# Recognition of a CbiX/SirB Domain by a Nanobody

The target was a CbiX/SirB N-terminal domain-containing protein from a Leptospiraceae bacterium.

Target sequence: MRSNRGFILLDHGSRRAEANAVVEAVAGEIQNRRPDLSVAWAHLEICPPDLRSVVANMAEDGKREIIVHPFMLAPGKHAARDIPGLVATLESEYPQISFRVTAPIGAHPDLATIVLDRAKV

Starting nanobody, numbered sequentially along its chain: EVQLVESGGGLVQPGGSLRLSCAASGFTIDDYFMAWFRQAPGKEREFVAESRSGRPPRYGASVVGRFTMSRDDSKNTVYLQMNSLRAEDTAVYYCAADLIRRGYYNYRYWGQGTLVTVSS

All structures and binding effects described here were predicted by computation, and none was measured.

## 1. p.Arg102Tyr

The starting nanobody served as the first template, the design to be altered and compared against. The substitution p.Arg102Tyr replaced a CDR3 arginine that formed a salt bridge with target Asp61 and met target Asn57 through packing and a backbone hydrogen bond. The predicted affinity of the candidate trailed that of the template, which was retained. No reliable pose emerged, but a neutral tyrosine cannot pair with a carboxylate as arginine does, a plausible cause.

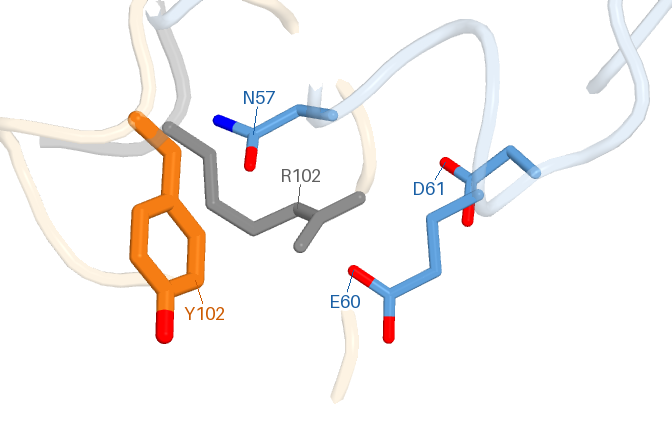
The p.Arg102Tyr site near target Asn57, Glu60 and Asp61, with the old side chain in gray, the new in orange and target residues in blue. Dashes in these pictures mark polar contacts in a single prediction; some don't hold up in repeat predictions, and the text doesn't count them.

## 2. p.Tyr104His and p.Asn106Asp

This candidate combined p.Tyr104His and p.Asn106Asp in CDR3. Tyr104 had lain against target Ser38, Ala40, Asn57 and Met58 and hydrogen-bonded to Asp61, while Asn106 only grazed target Arg2 and Asp61. With both in place, the target was predicted to be engaged worse than by the template, and neither was kept. The binding geometry was uncertain. A more polar ring beside methionine, or a new acid near Asp61, might have been responsible; the two could not be separated.

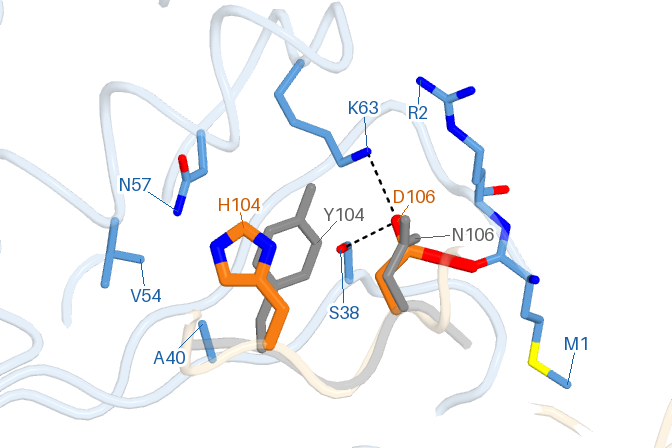
The p.Tyr104His and p.Asn106Asp sites with target residues including Arg2, Ser38, Ala40 and Asn57.

## 3. p.Arg55His

In CDR2, p.Arg55His replaced a residue that rested on target Ala21 and formed a salt bridge with Glu24 of the same helix. Modeling suggested that the substitution greatly loosened binding, and it was dropped. The candidate could not be placed with confidence. Histidine, shorter and mostly uncharged, probably could not sustain the ion pair.

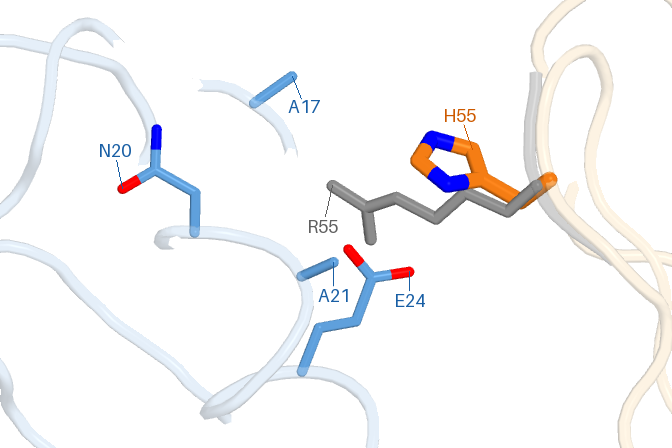
The p.Arg55His variant laid onto the template's pose, near target Ala21 and Glu24.

## 4. p.Gly103Asn

The substitution p.Gly103Asn added a side chain where CDR3 made a backbone-to-backbone hydrogen bond with Trp41, in a target strand. The computed affinity fell below the template's, so glycine stayed. No dependable pose was found. Glycine permits close approach and unusual backbone angles, and the pairing may have required either.

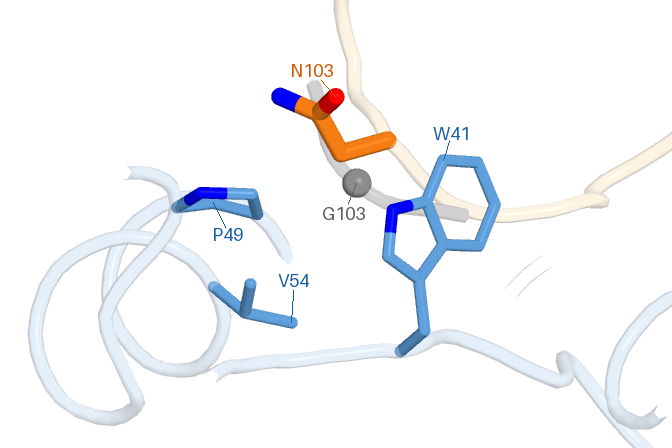
The p.Gly103Asn site with target Trp41, Pro49 and Val54.

## 5. p.Arg102Asn

With p.Arg102Asn, a short amide replaced the CDR3 arginine that contacted target Asn57 and Asp61. This candidate was predicted to engage the target less well than the template and was set aside. Its pose was again unresolved. Since a large and a small neutral residue had both fallen short, positive charge was likely what this acidic patch favored.

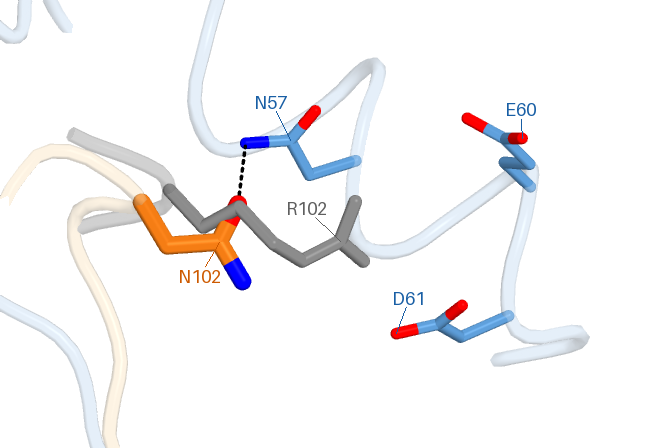
The p.Arg102Asn site with target Asn57, Glu60 and Asp61.

## 6. p.Arg101Met

The substitution p.Arg101Met altered a CDR3 residue that only brushed Pro48 and Pro49 in a target loop. The modeled complex indicated tighter binding, and the candidate became the template. Met101 packed against Pro48. Proline rings offer nonpolar surface and no countercharge, which presumably suited methionine better than arginine.

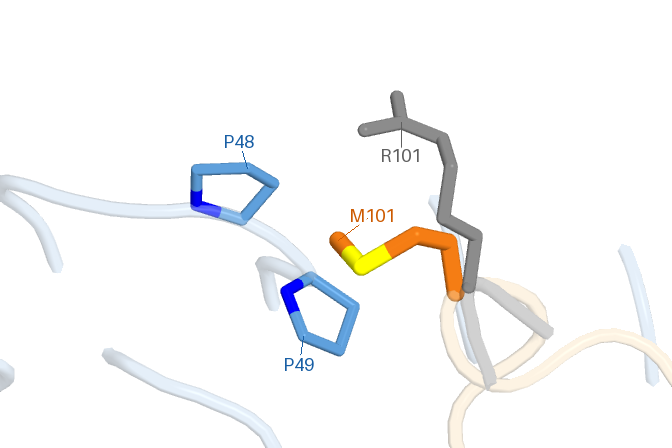
The p.Arg101Met site with target Pro48 and Pro49.

## 7. p.Tyr104Val

In p.Tyr104Val, a small branched residue replaced the CDR3 tyrosine that spanned target Ser38, Ala40, Asn57 and Met58 and hydrogen-bonded to Asp61. The predicted affinity roughly equaled that of the template, which stood. Val104 kept only the Ala40 and Met58 contacts. The binder's Ile100 gained packing on target Trp41, while its Arg102 lost a salt bridge that the template made with target Glu60. Nonpolar contact apparently mattered more at position 104 than the hydroxyl did.

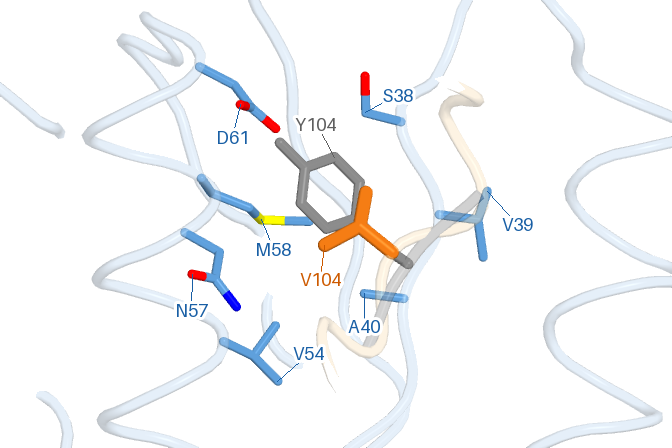
The p.Tyr104Val site with target residues including Ala40, Met58 and Asp61.

## 8. p.Tyr105Met

The substitution p.Tyr105Met changed a CDR3 residue lying against Ala27, Gly28 and Gln31 of the target helix and Trp41 of the strand. The tyrosine also hydrogen-bonded to the backbone of target Glu24, and its main chain paired with target Val39. With methionine in place, predicted engagement was better than the template's, and the substitution was carried forward.

Met105 gave up the Glu24 bond, kept the other contacts and added packing on Val39. The binder's Gly103 gained a further hydrogen bond to target Trp41, and its Tyr104 bonded to the backbones of target Asn57 and Met58. Three contacts lapsed: binder Phe33, Arg102 and Tyr104 with target Glu24, Glu60 and Ser38, respectively. A flexible chain may have fitted between helix and strand more easily than a rigid ring.

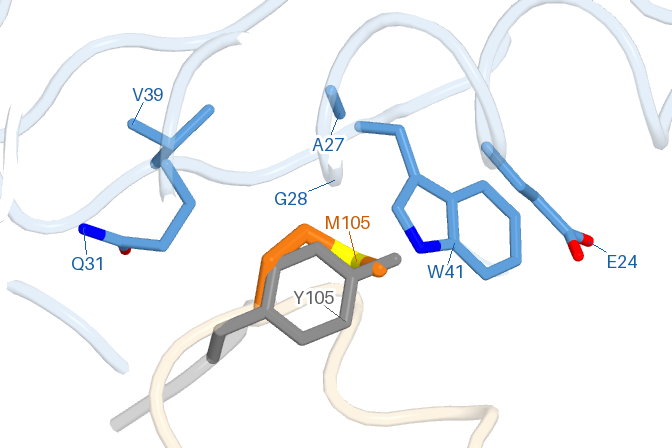
The p.Tyr105Met site with target Glu24, Ala27, Gly28, Gln31, Val39 and Trp41.

## 9. p.Met101Tyr

Next, p.Met101Tyr replaced the CDR3 methionine resting on target Pro48. Modeling suggested essentially unchanged binding, and methionine was kept. Tyr101 also packed on Pro48, while the binder's Asn106 gained contact with target Arg2 and its Tyr104 lost contact with target Asn57. Either uncharged, bulky side chain seemed adequate against the proline.

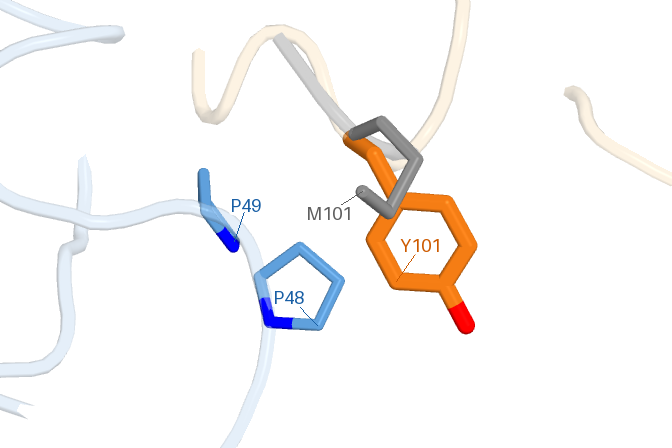
The p.Met101Tyr site with target Pro48 and Pro49.

## 10. p.Arg52His

The substitution p.Arg52His replaced the other CDR2 arginine that formed a salt bridge with target Glu24. The predicted affinity fell far short of the template's, and arginine was retained. No trustworthy pose was obtained. As at position 55, histidine probably lacked the reach and charge required, and one arginine evidently could not cover for the other.

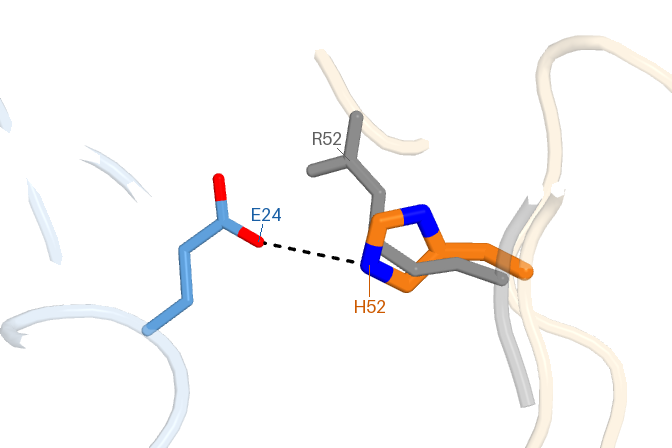
The p.Arg52His site with target Glu24.

## 11. p.Glu50Gln

In p.Glu50Gln, an amide replaced a CDR2 acid that had no steady contact with the target. The candidate was predicted to engage the target better than the template and succeeded it. Gln50 made no steady contact either, and the binder's Arg58 and Tyr104 lost their contacts with target Gly28 and Asn57, respectively. The contacts thus did not explain the gain, although less negative charge may have eased the approach to an acidic surface.

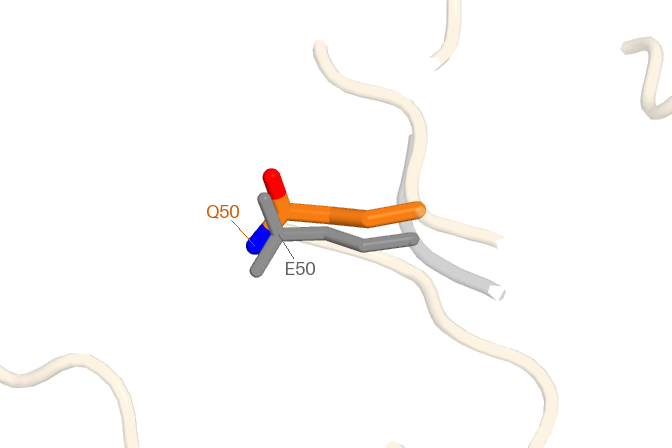
The p.Glu50Gln site, with no target residue close enough to be drawn.

## 12. p.Arg55Asp

The substitution p.Arg55Asp reversed the charge of the CDR2 residue that touched target Ala21 and paired with Glu24. The calculation pointed to much looser binding than the template's, and the candidate was discarded. Its pose remained uncertain. Aspartate would be expected to repel Glu24, but histidine had also been very costly, so losing the arginine was probably damaging in itself.

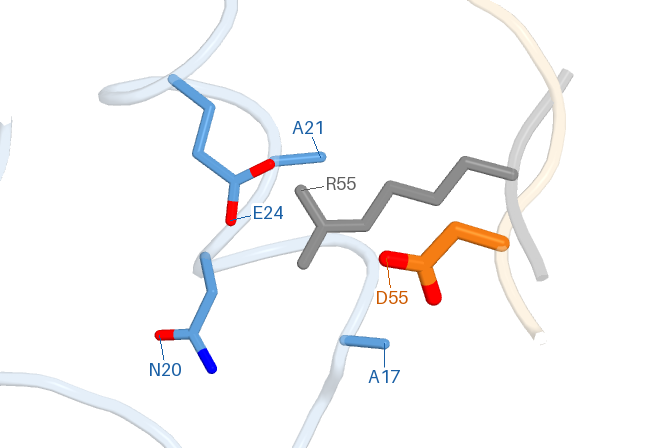
The p.Arg55Asp site with target Ala17, Asn20, Ala21 and Glu24.

## 13. p.Asp98Gln and p.Asn106Ser

This candidate paired p.Asp98Gln with p.Asn106Ser in CDR3. Asp98 had no steady target contact, and Asn106 by then packed on target Gln31. The predicted affinity exceeded that of the template, and both substitutions were adopted.

Gln98 remained out of contact, and Ser106 only skimmed target Gln31 and Val39. The binder's Arg58 gained a hydrogen bond to the backbone of target Ala25, and its Arg102 gained packing and a hydrogen bond with target Asn57. Removing another acid or shrinking residue 106 might have helped, but neither could be credited alone.

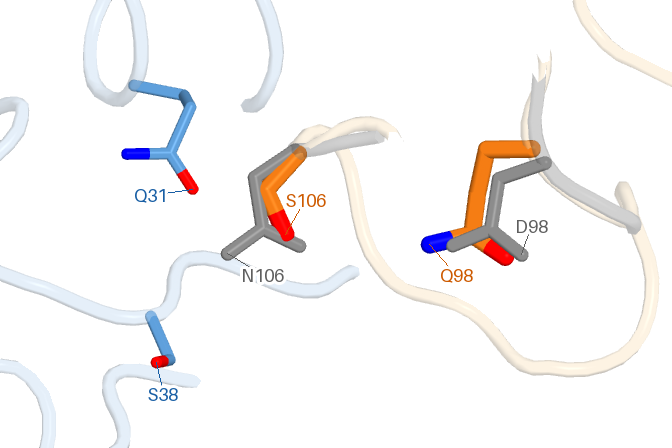
The p.Asp98Gln and p.Asn106Ser sites with target Gln31 and Ser38.

## 14. p.Tyr104Gly

The substitution p.Tyr104Gly removed the CDR3 side chain that packed on target Met58 and Asp61 and hydrogen-bonded to the latter. Predicted engagement was far worse than the template's, so tyrosine stayed. Gly104 scarcely reached target Val39 and Ala40. The binder's Arg58 lost its bond to target Ala25, and new contacts from binder Met105 to target Glu24 and binder Arg108 to target Asp61 did not compensate. Because valine had been tolerated, the likely deficits were nonpolar bulk against Met58 and restraint on the loop.

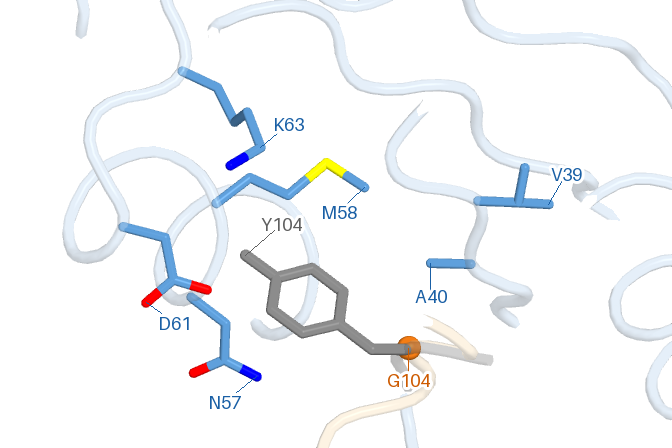
The p.Tyr104Gly site with target residues including Val39, Ala40, Met58 and Asp61.

## 15. p.Ser106Gly

With p.Ser106Gly, CDR3 lost a side chain that only lightly touched target Gln31 and Val39. The modeled complex suggested greatly loosened binding, and serine was kept.

Gly106 made a backbone hydrogen bond to target Gln31, but the pose shifted. The binder's Phe37 met target Asn32 and Pro35, and its Tyr104 met target Ser38. Meanwhile, its Phe33 left target Trp41, and its Arg52 lost both packing and salt bridge with target Glu24. Glycine's flexibility may have unsettled the loop that positioned the nanobody.

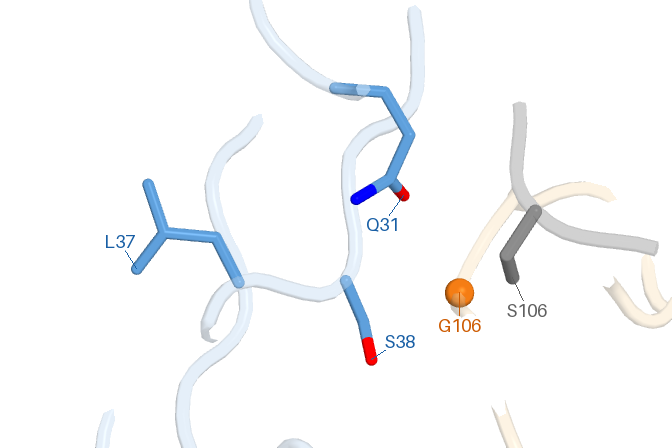
The p.Ser106Gly site with target Gln31, Leu37 and Ser38.

## 16. p.Met105Val

The substitution p.Met105Val shortened the CDR3 residue that packed on target Ala27, Gly28, Gln31 and Trp41 and paired with the Val39 backbone. The computed affinity lay far below that of the template, which was retained.

Val105 kept all those contacts and also packed on Val39. The binder's Tyr104 and Ser106 gained packing on target Ser38 and Gln31, respectively, while its Gly103 lost one hydrogen bond to target Trp41. These modest changes explained little of so large a loss. A short, branched residue perhaps filled the site less well than methionine.

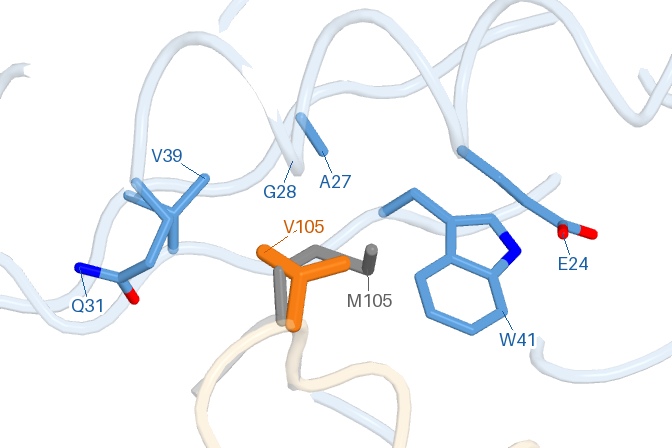
The p.Met105Val site with target Ala27, Gly28, Gln31, Val39 and Trp41.

## The resulting design

The best design was candidate 13, carrying p.Glu50Gln, p.Asp98Gln, p.Arg101Met, p.Tyr105Met and p.Asn106Ser. It was predicted to bind far better than the starting nanobody, and its interface was modeled with confidence.

Final sequence: EVQLVESGGGLVQPGGSLRLSCAASGFTIDDYFMAWFRQAPGKEREFVAQSRSGRPPRYGASVVGRFTMSRDDSKNTVYLQMNSLRAEDTAVYYCAAQLIMRGYMSYRYWGQGTLVTVSS

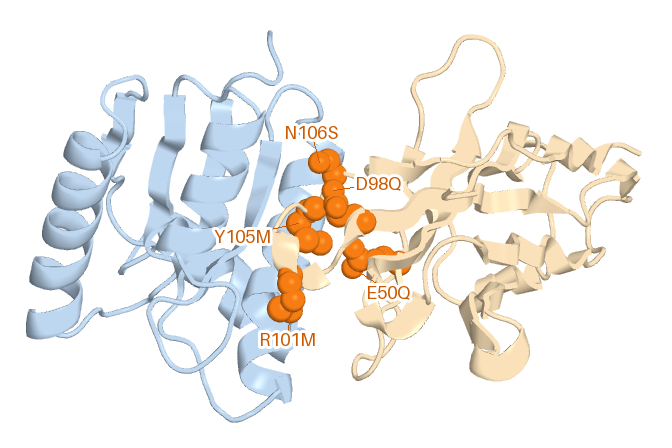
The whole final complex, with the target in pale blue, the binder in pale orange and side chains that differ from the start as orange spheres.

## What the predictions favored

The predictions favored arginines at the target's two acidic sites: binder Arg52 and Arg55 against Glu24, and binder Arg102 against Glu60 and Asp61. Between them, CDR3 paired with the target strand through the backbones of Gly103 and Met105, with methionine preferred to tyrosine or valine in the space between helix and strand. Binder position 104 needed nonpolar bulk against target Met58, from tyrosine or valine, and position 101 suited methionine or tyrosine against target Pro48. The binder's Phe33 and Ile100 on target Trp41, Phe47 on target Asn32 and Arg58 on target Ala25 completed the interface but were never varied.

Outside the main contacts, glutamine was favored over glutamate at binder position 50, and Gln98 and Ser106 were favored as a pair. The changes to avoid were replacing any of the three salt-bridging arginines, adding a side chain at 103, placing valine at 105, and introducing glycine at 104 or 106.